The starting design was an 81-residue helical minibinder against a DUF2513 domain-containing protein from Croceicoccus marinus. Every structure and outcome here was predicted by computation, and none came from an experiment.

Target sequence: MTRDMDTVRSLLLAIAGRSSDQAKEPFNDERFSGDELDFYMPLLSERGLIKTEMFNPLGANNIWLSVRLTWDGHDFLDTIRDDEIWRQTKEGVQKAGGFSLDLLKALAKGLVKKKIETHTGVELDL

Starting binder sequence: SLKEEIEKAKKEIIEMLEEAIKLNPDKANFYRRIIKAAKGMDYTEEGLKNVEKMYEIAEMILKRARIIHRERRRRRRRRRQ

Predicted starting complex, target first:
Amino acid sequence: MTRDMDTVRSLLLAIAGRSSDQAKEPFNDERFSGDELDFYMPLLSERGLIKTEMFNPLGANNIWLSVRLTWDGHDFLDTIRDDEIWRQTKEGVQKAGGFSLDLLKALAKGLVKKKIETHTGVELDL
Amino acid sequence: SLKEEIEKAKKEIIEMLEEAIKLNPDKANFYRRIIKAAKGMDYTEEGLKNVEKMYEIAEMILKRARIIHRERRRRRRRRRQ
Repeated sequence: MTRDMDTVRSLLLAIAGRSSDQAKEPFNDERFSGDELDFYMPLLSERGLIKTEMFNPLGANNIWLSVRLTWDGHDFLDTIRDDEIWRQTKEGVQKAGGFSLDLLKALAKGLVKKKIETHTGVELDL
Repeated sequence: SLKEEIEKAKKEIIEMLEEAIKLNPDKANFYRRIIKAAKGMDYTEEGLKNVEKMYEIAEMILKRARIIHRERRRRRRRRRQ
């Protein structure tokens, strides 16, 4: 399974969209297979975007407990919620010739900075 | 014995999750995946640790399903009034 930018965004949105009561249950969302969750949850946690507790019942997909965004995860998601920012971010990553979460985060931040500077006329140091 | 403890726990896990399905059918597919995992637990000391954790997860699921079910019943009664 290869990393997909849209799946990353969709999963972060799904995690952020859970109510506090929903978050008390193991993560489940029919849009994502168990194999997809087993692939993406560790990667997102490794990069500090989410926190979760994992239980592996032998011979089955992991059960993802206490799934929530970190502060950095919320900041990243907020930069890419806008469909136009997301489109431009993806385009920039594709032109750079490869997927990197660090590149994706940096480009999204830069596009938001540029948008603010265009609207306000103020140069930001971000 | 170890096998008897694991079989007893597997039965209780399945019963709890089947009740959770009745209370919250929207999540039935997810709960059935957990039932399948419980049925596949082996009869080892590692299997016992996994079954004990599965039991805790099943209890959490059932407790939340009961709360959600009570809230849905209250909302339906208020809408009819």

The binder's third helix lay across two target strands, with N50, K53 and M54 against target F55, and I57 against target F55, I63 and L65. Farther along, binder M60, I61 and R64 met the target's K24 to P26 stretch. Binder K27 formed a salt bridge with target E25, binder F30 rested on target P26 and N28, and binder A37 and M41 touched target P57. Each design was built on the best one so far, called the template, and compared with it.

## Design 1: I57T

I57T scored far below the template. Isoleucine had reached target F55, I63 and L65, whereas with threonine the binder could not be placed reliably. A smaller, polar side chain probably covered this hydrophobic patch poorly.

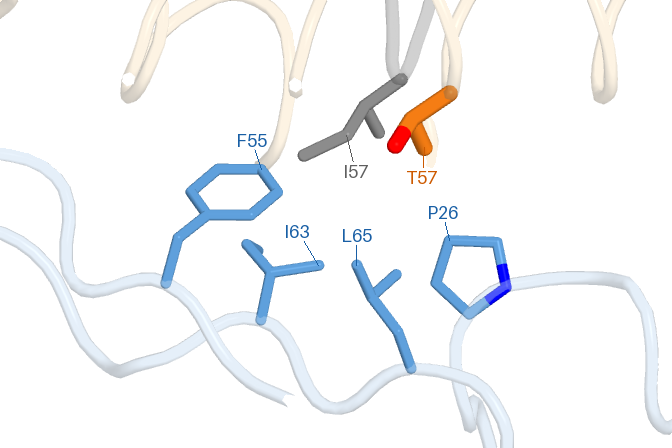
I57T beside target P26, F55, I63 and L65, with the old side chain gray, the new one orange and target residues blue. Throughout, dashed lines are the polar contacts of just the one model drawn; the text counts only contacts that most of the models share.

## Design 2: K27R, M60F

Together, K27R and M60F scored below the template. Arginine kept the salt bridge to target E25, while phenylalanine retained target K24 but lost P26. Binder I57 traded target I63 for P26, and binder A37 left target P57, suggesting a less favorable seating.

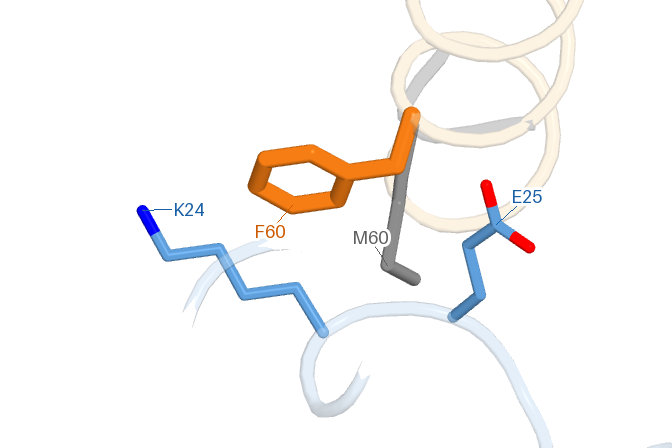
M60F near target K24 and E25, with the old binder laid onto the new pose.

## Design 3: E46D

E46D scored about level with the template and was not kept. Neither acid made a lasting target contact, so shortening it probably mattered little, although binder R64 picked up target D21.

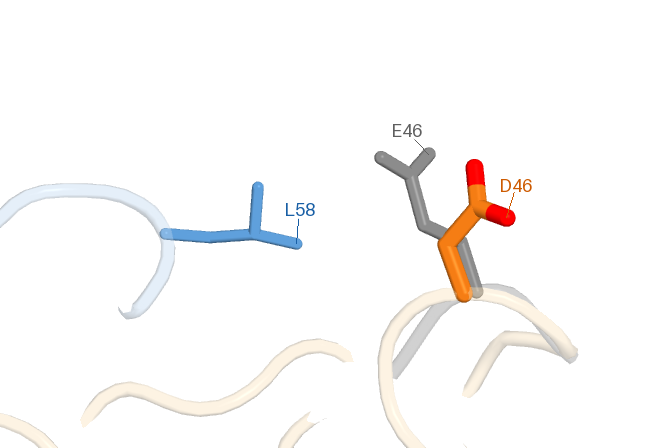
E46D shown with target L58.

## Design 4: E46F, I57L

The design with E46F and I57L scored far below the template. No dependable arrangement emerged. Leucine is as hydrophobic as isoleucine but branches differently, and may have fitted target F55, I63 and L65 less well. Phenylalanine at the previously noncontacting position 46 could also have contributed.

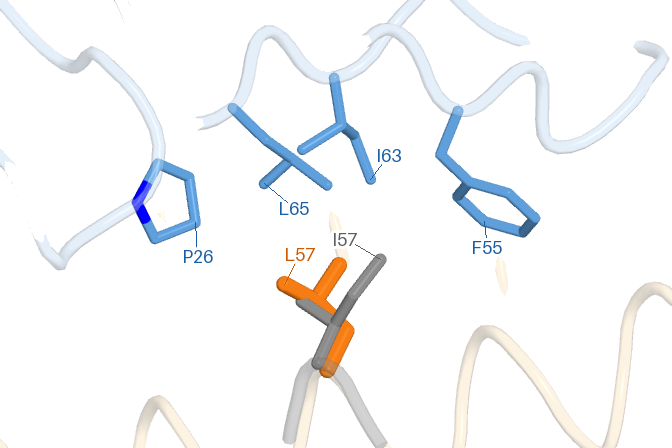
I57L among target P26, F55, I63 and L65.

## Design 5: K27R, N29H, R64K

Combining K27R, N29H and R64K gave a design that scored below the template. R27 still paired with target E25, and H29 newly touched target E30. K64 stayed against target K24 and E25 without the close approach of like charges seen with arginine. These contacts did not explain the decline.

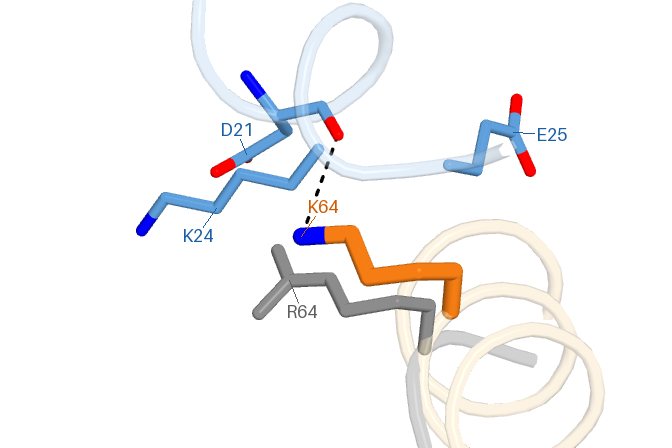
R64K near target D21, K24 and E25.

## Design 6: I34K, K53R

With I34K and K53R, the binder scored far below the template. Its placement became uncertain. I34 had grazed target I63 and K53 had lain on target F55, so a new charge beside the hydrophobic patch or a bulkier one over it might have been responsible.

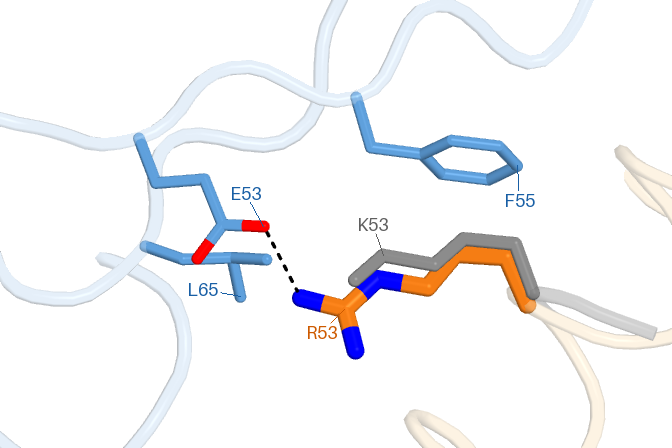
K53R beside target E53, F55 and L65.

## Design 7: K53V

K53V alone scored far below the template. The prediction no longer settled on a complex. Lysine can lay its long carbon chain along a ring such as target F55 while keeping its charge exposed. Short, branched valine probably lacked that reach, and it also suits helices less well.

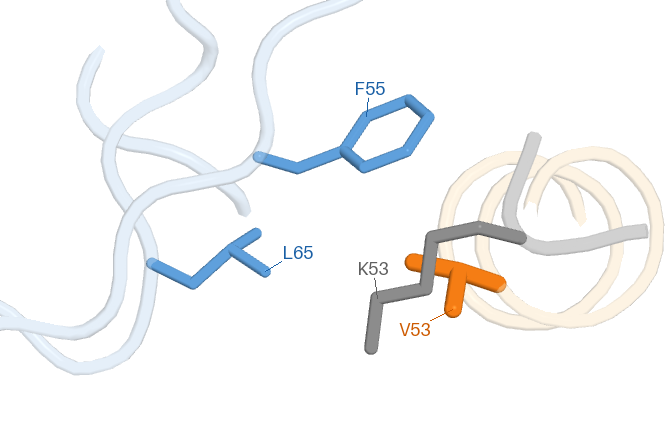
K53V beside target F55 and L65.

## Design 8: K27N, E46F, I61Q

The replacements K27N, E46F and I61Q scored far below the template. Without a trustworthy complex, the cause remained open. Asparagine removed the charge that had paired with target E25, glutamine made the contact point for target P26 polar, and position 46 again lost its acid.

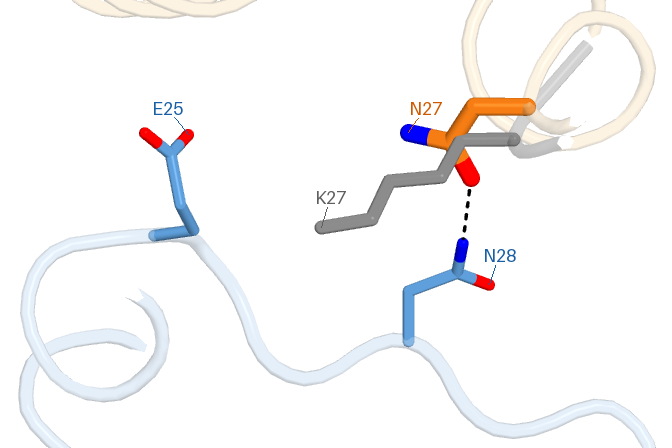
K27N near target E25 and N28.

## Design 9: E52K, R64A, I67K

E52K, R64A and I67K scored above the template and were carried forward. Alanine removed a positive charge close to target K24, and K67 formed a salt bridge with target D21, which isoleucine had not contacted. Position 52 stayed off the target. Binder K27 gained target N28, while binder M60 lost target P26. Better charge matching was a plausible explanation, though no replacement was tested alone.

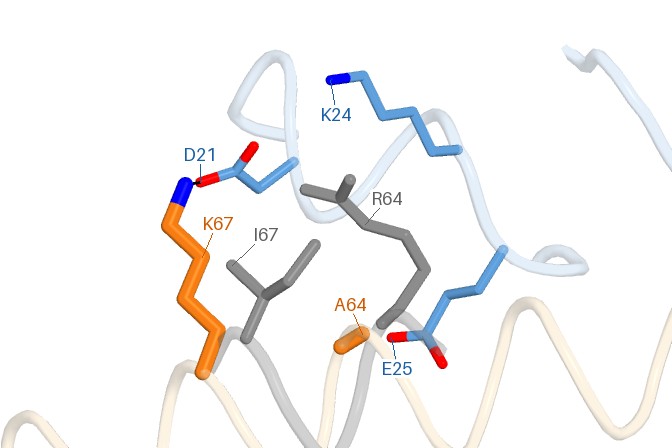
R64A and I67K with target D21, K24 and E25.

## Design 10: K27R, M54F

Pairing K27R with M54F scored far below the new template. R27 held target E25 but gave up N28. F54 touched target P57 and I63 as well as F55, yet this wider reach did not rescue the design. The ring may have been too bulky, but the contacts left the size of the drop unexplained.

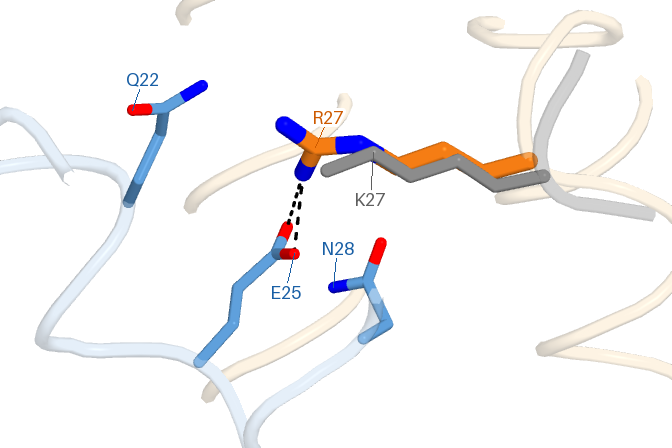
K27R near target Q22, E25 and N28.

## Design 11: F30M, I57F

A binder carrying F30M and I57F scored far below the template. It found no convincing position on the target. Methionine removed the ring facing target P26 and N28, and phenylalanine may have crowded the patch that isoleucine had fitted.

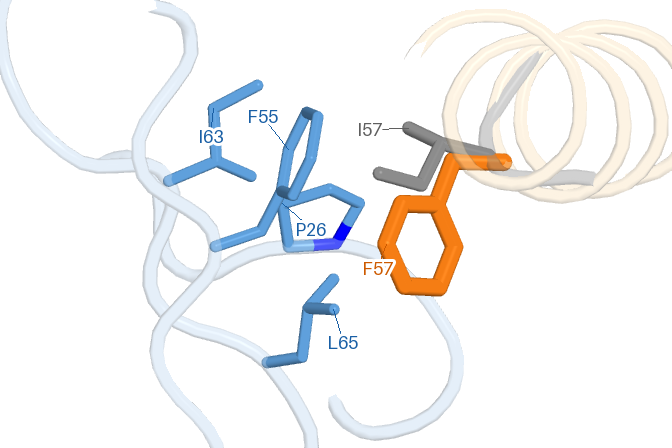
I57F with target P26, F55, I63 and L65, the variant laid onto the earlier design's pose.

## Design 12: F30W

F30W scored above the template and took its place. Tryptophan met the same target residues as phenylalanine, P26 and N28. Aromatic faces stack well on proline, and the larger ring system probably covered this loop more fully.

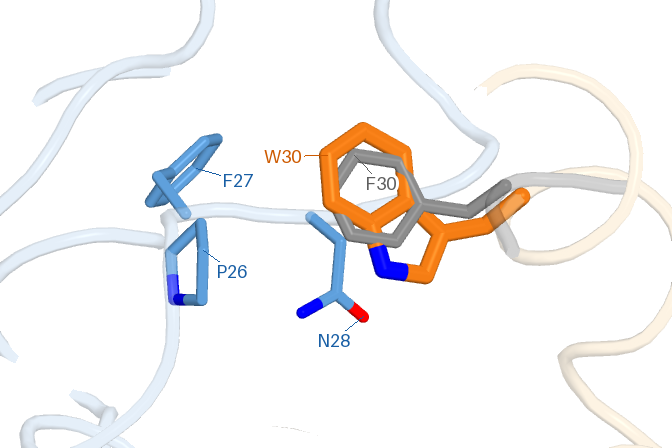
F30W against target P26, F27 and N28.

## Design 13: M41Q, N50H

The pair M41Q and N50H scored above the template, and both were retained. Glutamine kept methionine's contact with target P57, extended it to L58 and hydrogen-bonded to the L58 backbone. Histidine lay on target F55, as asparagine had. Binder D42 also reached target L58, while binder M54 lost a contact with target I63. The added hold on the loop may have helped, but the two replacements were not separated.

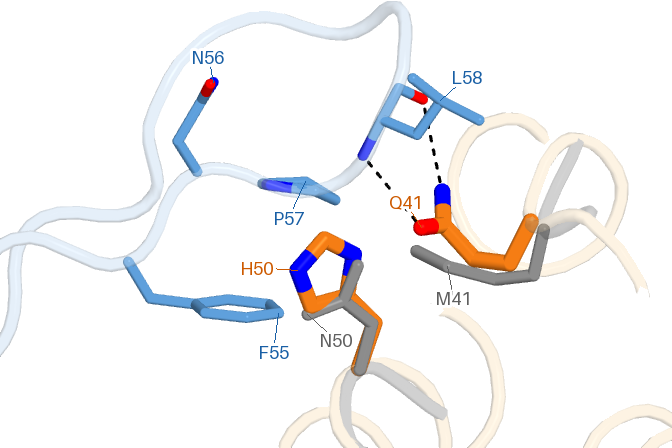
N50H and M41Q with target F55, N56, P57 and L58.

## Design 14: Q41F, H50F

Introducing Q41F and H50F left the binder scoring far below the template. F41 could not make the backbone hydrogen bond and only brushed target L58, while F50 remained on target F55. Binder D42 lost target L58 and binder K27 lost target N28, although binder M54 regained target I63. Looser contact with both loops probably outweighed the extra hydrophobic surface.

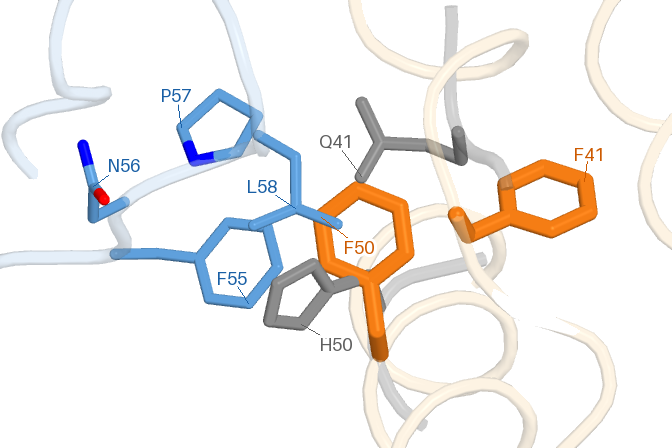
H50F and Q41F with target F55, N56, P57 and L58.

## Design 15: A37L, M54R

A37L with M54R scored far below the template. The complex could not be modelled with confidence. Leucine added bulk where alanine had already touched target P57, and arginine put a charge where methionine had met target F55. Either could have disrupted the fit.

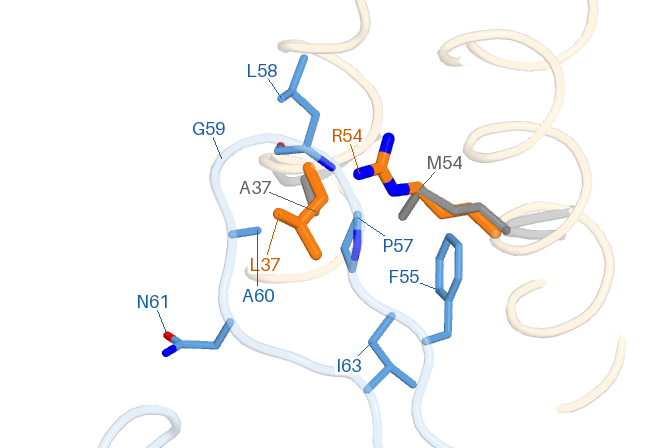
M54R and A37L with target F55, P57, L58 and I63, the variant laid onto the earlier design's pose.

## Design 16: I34M, A37N, K53R

This design, with I34M, A37N and K53R, scored far below the template. M34 only skimmed target I63, where isoleucine had by then been packing. N37 hydrogen-bonded to the target L58 backbone, but binder Q41 lost its own bond there and its contact with target P57. R53 stayed on target F55 without lysine's salt bridge to target E53. Binder K27 exchanged its bridge to target E25 for a bond to the target N28 backbone. The new hydrogen bonds apparently did not offset these losses.

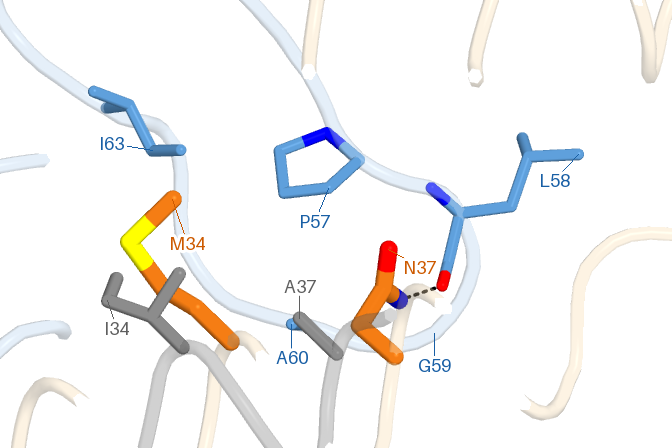
A37N and I34M near target P57, L58, A60 and I63.

## Design 17: I34R, A37F, I57V

I34R, A37F and I57V together scored far below the template. No reliable placement resulted. The replacements brought charge toward target I63, bulk toward target P57 and a shorter side chain to the F55, I63 and L65 patch, so several causes were possible.

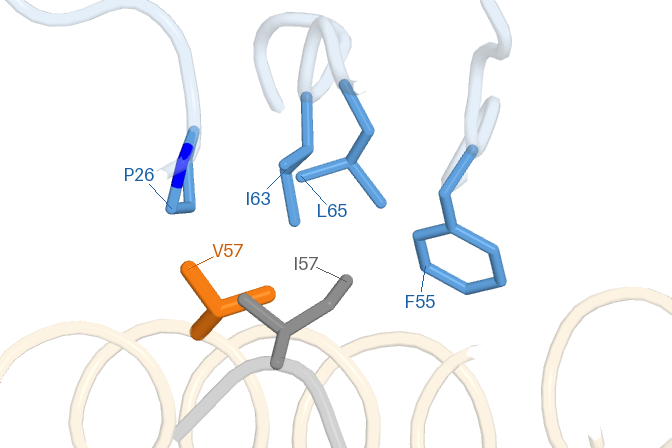
I57V among target P26, F55, I63 and L65.

## Design 18: D42N, M60Y

With D42N and M60Y, the design scored below the template. N42 still touched target L58, and Y60 leaned on target K24, which methionine had only grazed. Binder I57 gained target P26, but binder I34 lost target I63, binder K67 stopped packing against target D21, and binder K27 lost its hydrogen bond to target N28. As in design 2, a ring at position 60 may have shifted the binder.

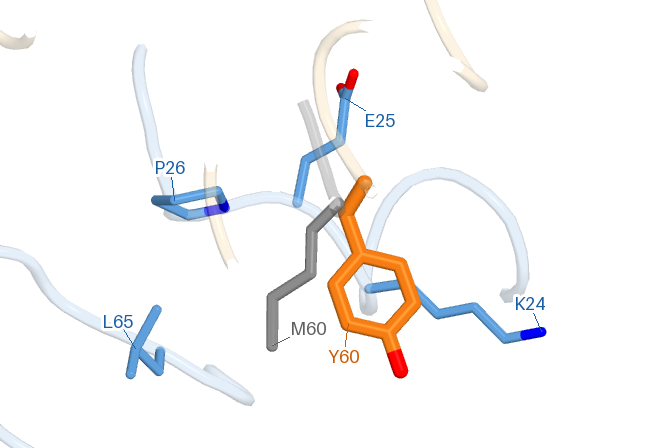
M60Y near target K24, E25, P26 and L65.

## Design 19: R33Y, D42V, K53F

The combination of R33Y, D42V and K53F scored far below the template. Its position on the target was unresolved. R33 had been marginal to the interface and D42 had touched target L58. Phenylalanine could not reproduce the salt bridge from binder K53 to target E53, one possible cause among the three replacements.

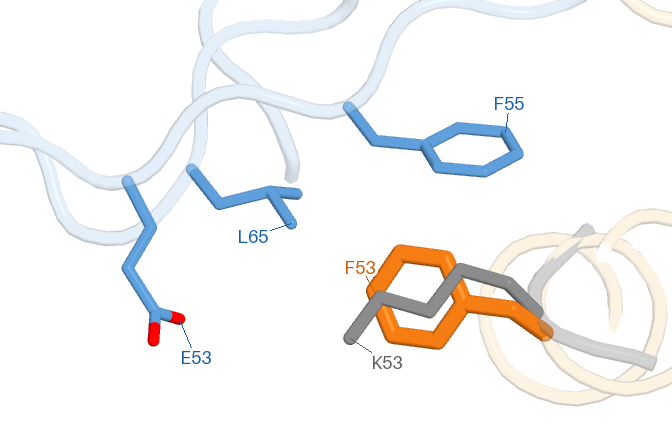
K53F beside target E53, F55 and L65.

## The final design and the target's preferences

Design 13 was the best overall and scored far above the start, with a confidently predicted interface. It carried F30W, M41Q, N50H, E52K, R64A and I67K.

Final binder sequence: SLKEEIEKAKKEIIEMLEEAIKLNPDKANWYRRIIKAAKGQDYTEEGLKHVKKMYEIAEMILKAARKIHRERRRRRRRRRQ

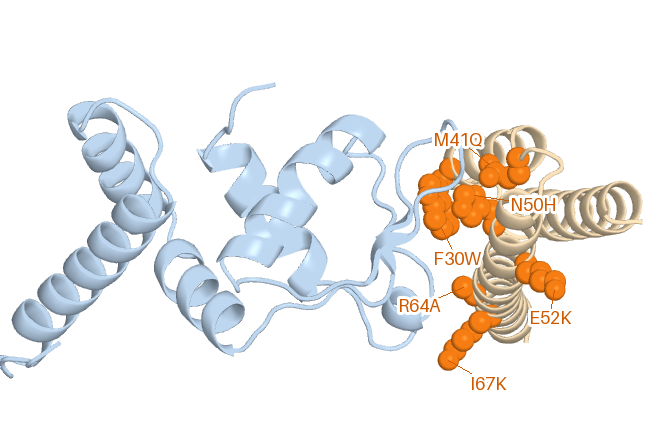
The whole final complex, with the target pale blue, the binder pale orange and side chains that differ from the start as orange spheres.

The predictions favored a closely fitted hydrophobic center, with binder I57 on target F55, I63 and L65, binder M54 and H50 on target F55, and binder I34 on target I63. Binder K53 suited a double role, lying along target F55 and pairing with target E53. Every design that replaced I57 or K53 scored far below its template, though only I57T and K53V were tested alone.

Around that center, they favored a large aromatic at binder position 30 against target P26 and N28, a small residue at 37 against target P57, and glutamine at 41 bonding to the target L58 backbone, with binder D42 alongside. Lysines at binder positions 27 and 67 matched target E25 and D21, and alanine at 64 avoided a like charge beside target K24, although binder E71 remained near the acidic target D21.

On the evidence of combined replacements, the predictions argued against charge at binder positions 34 and 54, larger residues at 37, arginine at 27 or 53, and aromatic rings at 41, 54 or 60. Added bulk improved the predicted binding by itself only at position 30.